The target was a tail fiber assembly protein from Morganella morganii, possibly just one domain of the full protein. Its site was a helical face rich in acidic side chains, with hydrophobic patches between them, and the binder was a 119-residue nanobody. The structures and binding effects described here were all inferred by computation, and none was observed in an experiment.

Target sequence: MINGTVKKWVTDKAEQKASEIAAAEGQKQLLLAEAEQVIAMLERKIRLNMATDEDKAKLNEWEIYSVKMSDVDTSTAPDITWQVKP

Starting nanobody: QVKLQESGGGLVQPGESLTLSCAVSVRTASIRRLGWYRQAPGKQREMVASISIYGIPIYLDSVKGRFTVSRDNTKNTVKLQMNSLKPEDTAIYYCNAYNYEGPKREDYWGQGTQVTVSS

In silico complex, binder last:
């Protein structure tokens, strides 16, 4: 049945796309969580007066990265331009 | 749903000052980070200044020393004092807030306010 075969192929592609989007969103959340851990540690150093000038510069870089990462559009999976970690 | 409303934009001459304000519909004492971003025509949106729940500010290098971000948790506002304005500061300025709902980060954006610095 030609129509049945085409419908299955279209359904398989839609399921593949949905799976790719879900995987991309999972990766995005992992990268955001990693960034939050780095940022929280750097802020802790600042609060404790233990931060170096390098630590303060890293905080700036990681905050910029985290906001850019939060803006990543995962609906374009698998064609995603991920942010480069500082 | 967190709502953000910017105000204070306008047209100014180089060297003049503006104060942007952002009213936040929830208690800002519980907001992880509040900030200001800007987008000029044809450019990517960039962070200008942000301030953490601990009061620790971060600035774009080109505005450091000229701009000051502050949060007022009694009025639930975040402000951006912009001094010594330059034509390259011309952009739409957006208020941003983010927080975590469990492990998930949630960002909220205002509609933007135009700042134009003429020659």

Numbering runs sequentially along each chain and follows no antibody scheme. In the starting model, nanobody R32 and R33 in CDR1 formed salt bridges among target E36, E43 and E63. CDR2 lay against target E43, I46, R47, L59, N60 and E63, while CDR3 reached target E36, E63, S66, V67 and S70. The framework covered target I64 and V67 and paired its R45 with target D71. Every mutation below was in the nanobody, and each mutant was compared with the template, meaning the best design up to that point.

Y59->E in CDR2 was expected to hurt badly. The tyrosine had only grazed target N60, so the lost contact hardly explained why the mutant had no reliable binding pose. A new negative charge near an acidic surface may have been unfavorable, or the ring may have supported the nanobody's own structure.

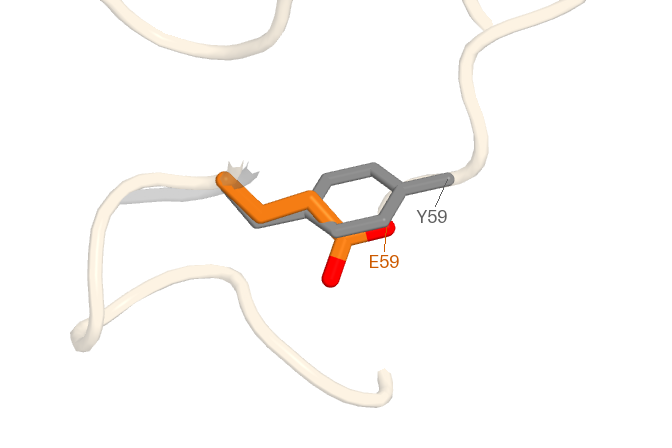
Y59->E laid onto the template's pose, with no target residue near enough to draw; close-ups show old side chains in gray, new ones in orange and target residues in blue. Each close-up shows one of several predicted models, with close polar atoms joined by dashes; a bond that most other predictions lack is treated as absent in the text.

Y54->Q, K104->A and R105->V together were also expected to hurt a great deal. In CDR2, Y54 had rested against target R47. In CDR3, K104 had brushed target Q29, and R105 had hydrogen-bonded to target S66 while lying over V67 and S70. No dependable pose remained. The mutant gave up an aromatic ring and positive charge at once, so the loss could not be assigned to one mutation.

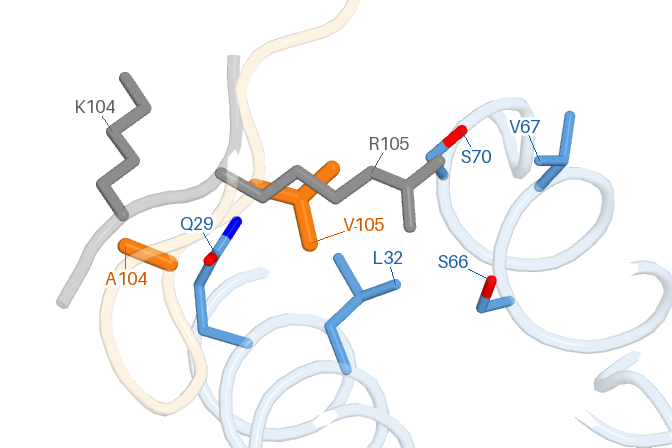
R105->V and K104->A laid onto the template's pose, with target Q29, L32, S66, V67 and S70.

Y54->D alone was expected to hurt, plainly though less severely. Aspartate might seem a natural partner for target R47, but the model settled on no convincing pose. It is much shorter than tyrosine, so it probably lost the broad contact with that arginine while bringing negative charge close to target E43.

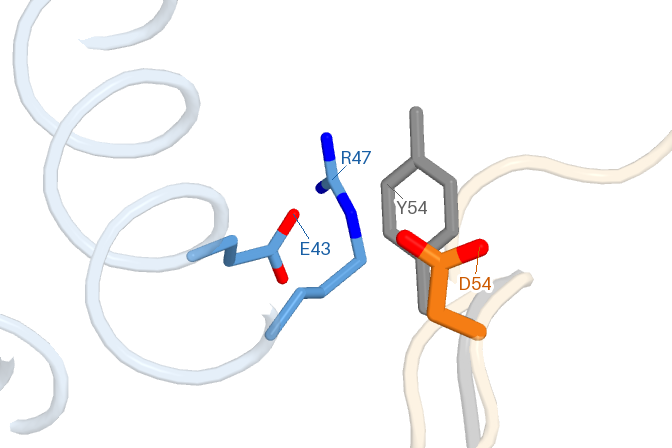
Y54->D laid onto the template's pose, beside target E43 and R47.

The CDR2 combination S52->A, I58->K and Y59->Q was expected to hurt heavily. S52 had hydrogen-bonded to target E43, I58 had nestled against target L59, N60 and E63, and Y59 had been marginal. The mutant could not be placed with confidence. Removing a hydroxyl and putting a charge beside a target leucine were both plausible costs, but neither was tested separately.

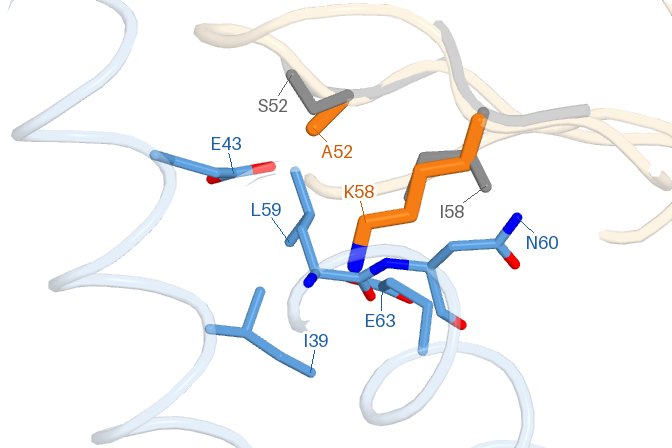
I58->K and S52->A laid onto the template's pose, with target I39, E43, L59, N60 and E63.

With S52->Y and Y98->F, binding was expected to stay about the same. The pose shifted, and Y52 exchanged the serine's bond to target E43 for hydrogen bonds to target E36 and S66, plus packing against E36, I39 and E63. F98 lacked the hydroxyl that had bonded to target E63 and leaned on target E36 instead. Smaller gains appeared elsewhere, but nanobody R33 lost its salt bridges to target E43 and E63. Gains and losses apparently cancelled, and the template was kept.

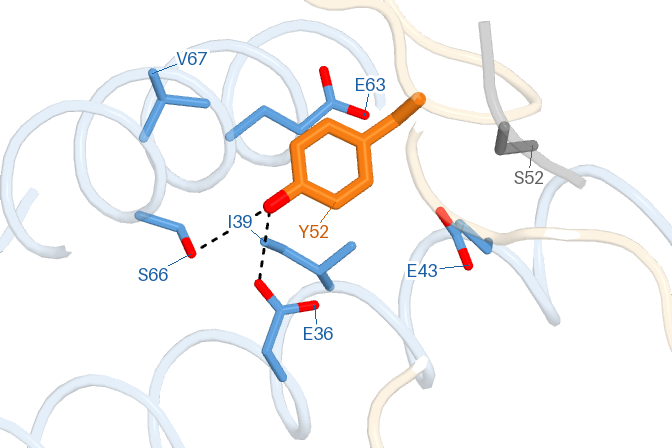
S52->Y among target E36, I39, E43, E63, S66 and V67.

A large loss came with R105->M, which was expected to hurt even as a single mutation. Methionine keeps a long, flexible chain that could in principle cover target V67, but it has no positive charge and cannot donate the arginine's hydrogen bond to target S66. No trustworthy pose emerged, suggesting that the charged, polar tip mattered here.

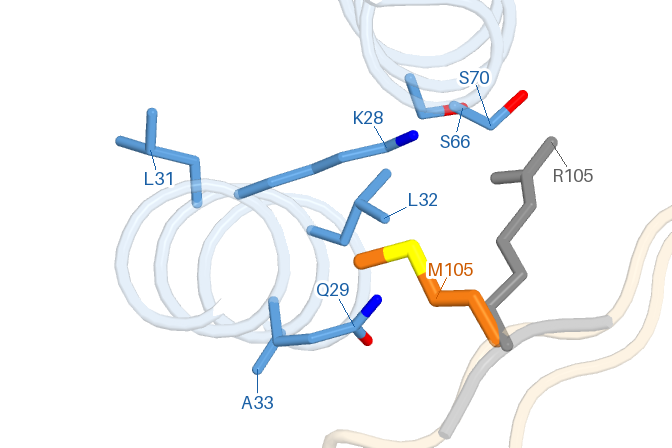
R105->M laid onto the template's pose, with target K28, Q29, L31, L32, A33, S66 and S70.

Y54->F, Y100->E and D107->L were expected to hurt severely as a set, and left the pose undefined. F54 retained a ring for target R47, and D107 had scarcely reached target S70. Y100, however, had both packed against and hydrogen-bonded to target E36. A glutamate there would face another glutamate, making it the likeliest cause, although the three were not separated.

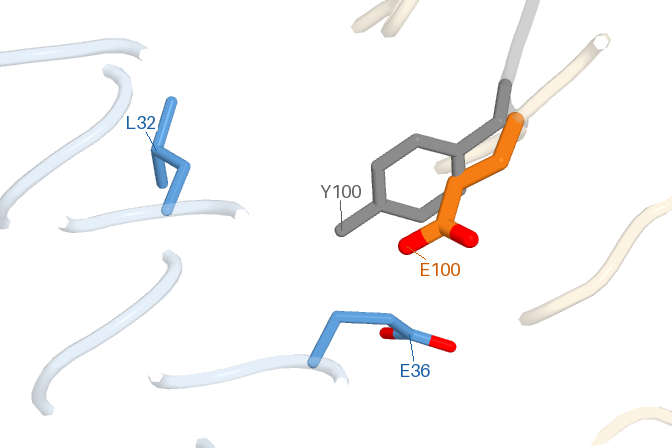
Y100->E laid onto the template's pose, near target L32 and E36.

In CDR3, P103->G, E106->Y and D107->N were jointly expected to hurt a lot. P103 had skimmed target Q29, E106 had no lasting target contact, and D107 had only just met target S70. These faint contacts did not account for the loss of a credible pose. A change in loop shape was one possibility.

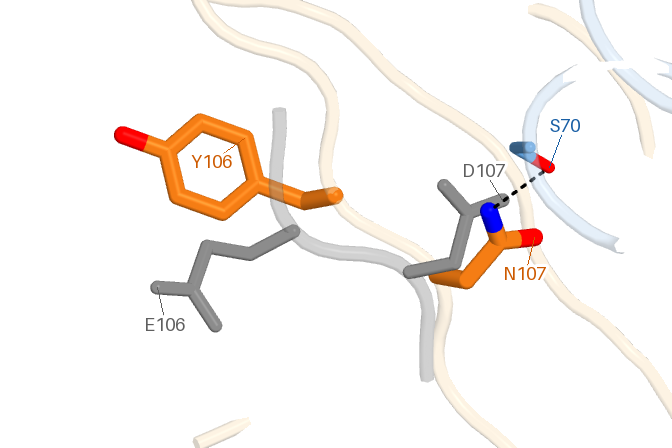
D107->N and E106->Y, with target S70.

The mutant carrying Y54->L, I58->N and Y100->W was expected to hurt binding sharply. It removed the ring against target R47, put a polar amide beside target L59, and replaced the tyrosine bonded to target E36 with a bulkier ring. Any of these could have contributed to the absence of a reliable pose.

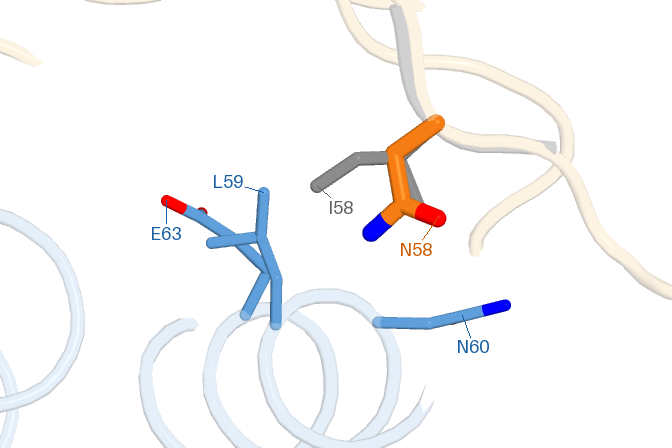
I58->N laid onto the template's pose, against target L59, N60 and E63.

R33->T with S52->D was expected to hurt greatly. R33 had formed salt bridges with target E43 and E63, and S52 had hydrogen-bonded to the same E43. The pair removed a positive charge and added a negative one beside those carboxylates, so repulsion was a reasonable explanation for the failure to find a firm pose.

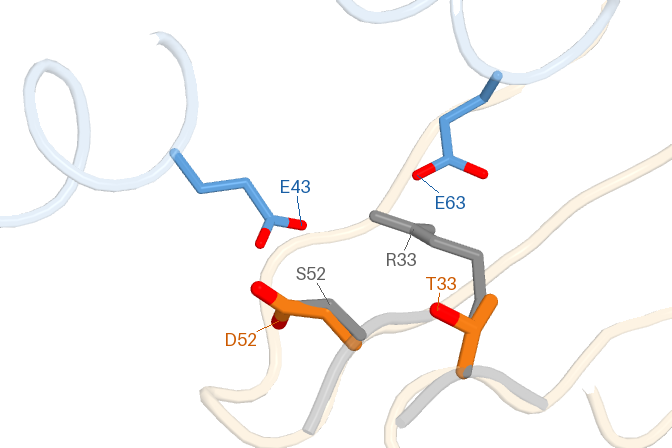
R33->T and S52->D laid onto the template's pose, with target E43 and E63.

I58->L, Y59->H and K104->R together were expected to help, and this mutant became the template. L58 kept the packing against target L59, N60 and E63, and H59 grazed target N60 much as tyrosine had. Where K104 had only brushed target Q29, R104 formed a salt bridge with target E25. Arginine's longer reach and broad charged group offered a plausible reason for the gain, though its share was not isolated.

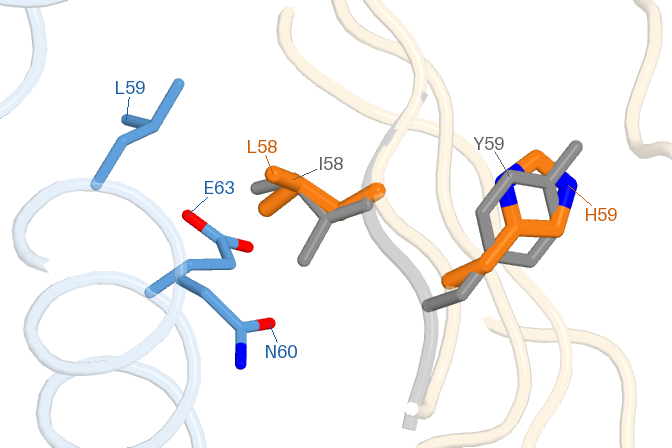
I58->L and Y59->H beside target L59, N60 and E63.

Adding G55->E and E106->Y was expected to help as well, and both were carried forward. Neither position held a steady target contact before or after, so the contacts did not explain the improvement. The pair moved a negative charge from CDR3 to CDR2 and may have acted indirectly on the loops.

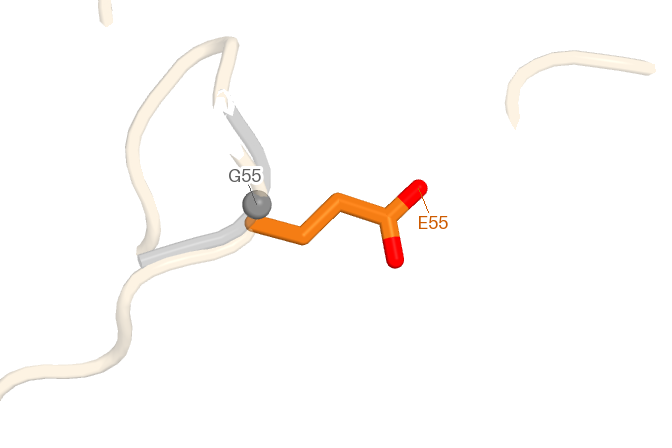
G55->E, with no target residue close enough to be drawn.

For S50->L and I56->L in CDR2, the change was expected to hurt considerably. S50 had sat at the fringe of target E63, while I56 had fitted against target E43 and I46. No dependable pose survived. A leucine at 50 may have crowded the interface, or the different branching at 56 may have spoiled the fit.

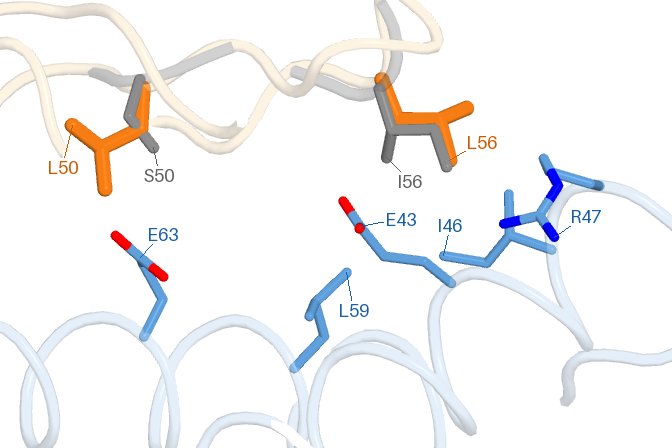
I56->L and S50->L laid onto the template's pose, with target E43, I46, R47, L59 and E63.

On its own, P103->G was expected to help, and it joined the template. Glycine touched target Q29 as lightly as proline had, but neighboring nanobody R104 now packed against target E25 in addition to its salt bridge. A freer backbone probably let that arginine settle closer. Since P103->G and E106->Y had now both appeared in improved designs, suspicion for their earlier joint loss fell on D107->N, although the template had also changed.

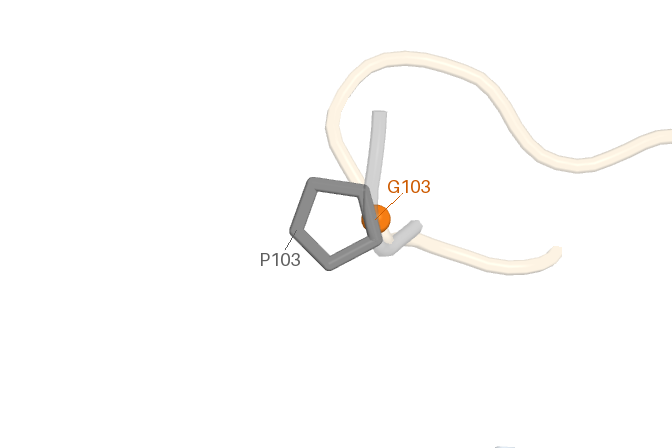
P103->G, with no target residue within drawing range.

I56->K plus R105->V was expected to hurt badly, with no secure pose. In this template, R105 made a backbone hydrogen bond with target Q29, lay against target L32 and S66, and still hydrogen-bonded to S66. Valine could offer neither that reach nor a polar tip, consistent with the methionine result. K56 also placed a charge where isoleucine had met target I46, so either mutation could have contributed.

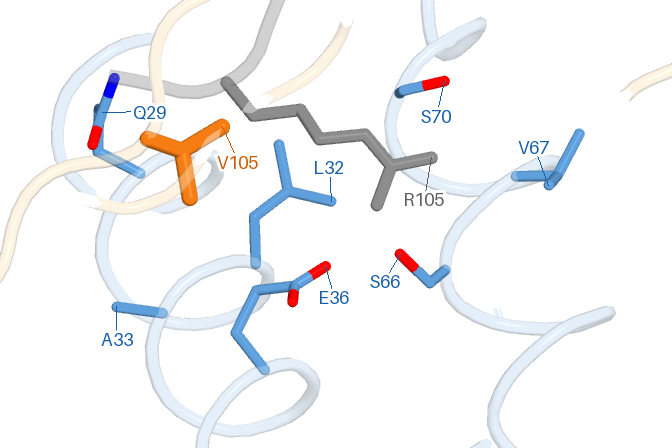
R105->V with target Q29, L32, A33, E36, S66, V67 and S70.

The single mutation R32->Y was expected to hurt by a wide margin. The arginine had formed salt bridges with target E36 and E43, which a neutral tyrosine cannot do. The mutant had no convincing pose, suggesting that this charge pairing anchored CDR1.

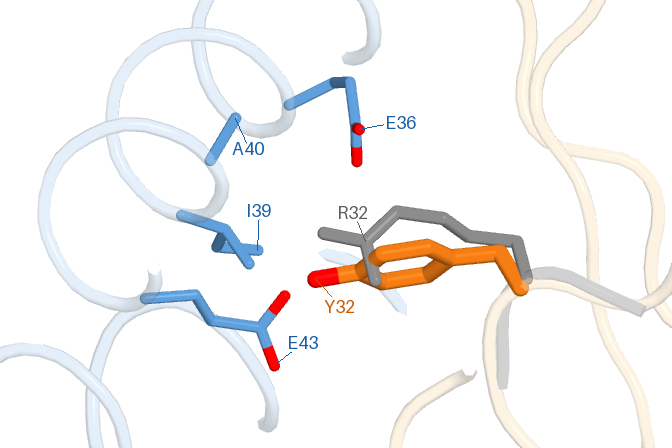
R32->Y laid onto the template's pose, with target E36, I39, A40 and E43.

R32->S, L58->I and R104->K were expected to hurt strongly in combination. The nanobody moved to a different pose, where S32 hydrogen-bonded to the backbone of target K85 and touched P86, and I58 lay against target E54 and A57. K104 had no steady contact, and the salt bridges from positions 32 and 104 were gone. Because I58 and K104 had both been compatible with the original pose, losing R32 was the likeliest trigger.

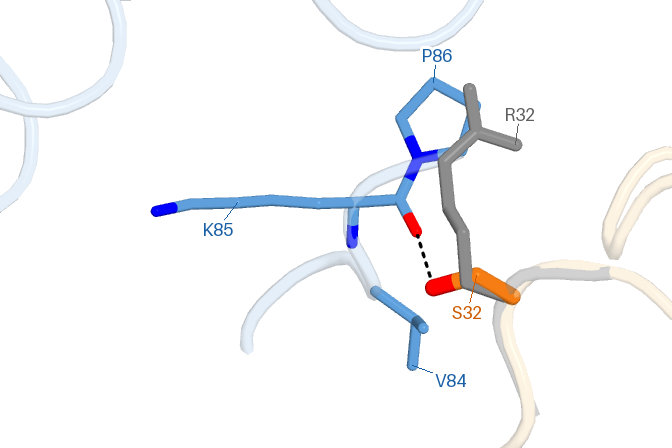
R32->S with the template laid onto the new pose, near target V84, K85 and P86.

The best design overall carried G55->E, I58->L, Y59->H, P103->G, K104->R and E106->Y. It was predicted to bind far better than the starting nanobody, with moderate confidence in the modelled interface.

Final nanobody: QVKLQESGGGLVQPGESLTLSCAVSVRTASIRRLGWYRQAPGKQREMVASISIYEIPLHLDSVKGRFTVSRDNTKNTVKLQMNSLKPEDTAIYYCNAYNYEGGRRYDYWGQGTQVTVSS

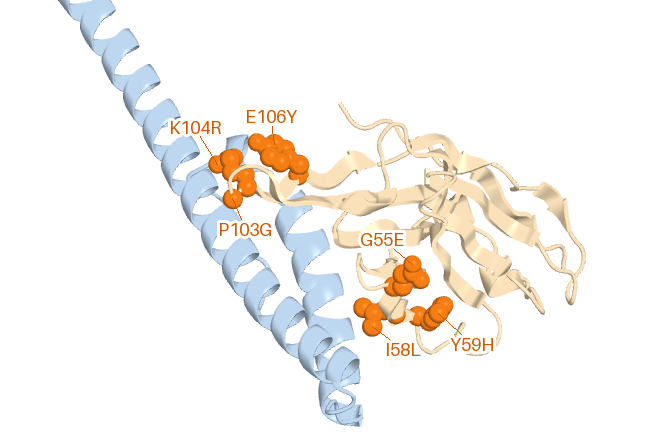
The whole final complex, with the target in pale blue, the nanobody in pale orange and side chains that differ from the start as orange spheres.

For this target, the predictions favored arginines facing its acidic residues: nanobody R32 and R33 at target E36, E43 and E63, R104 at target E25, and the untested framework R45 at target D71. They also favored arginine at nanobody 105, reaching target Q29, L32 and S66, and a flexible glycine at 103. Single mutations supported R32, Y54, G103 and R105 most directly.

Around those charges, the favored design used nanobody Y54 against target E43 and R47, Y98 against target E63 and V67, and Y100 against target L32 and E36. Nanobody S52 and D107 supplied small polar groups for hydrogen bonds to target E43 and S70, respectively. Hydrophobic patches were covered by nanobody I56 at target I46, L58 at target L59, and framework Y37, M47 and W109 at target I64 and V67. The predictions argued against neutralizing the interface arginines and against acidic side chains at nanobody 54 and 59. On weaker evidence from combined mutations, they also disfavored acids at 52 and 100 and polar or charged replacements at 56 and 58.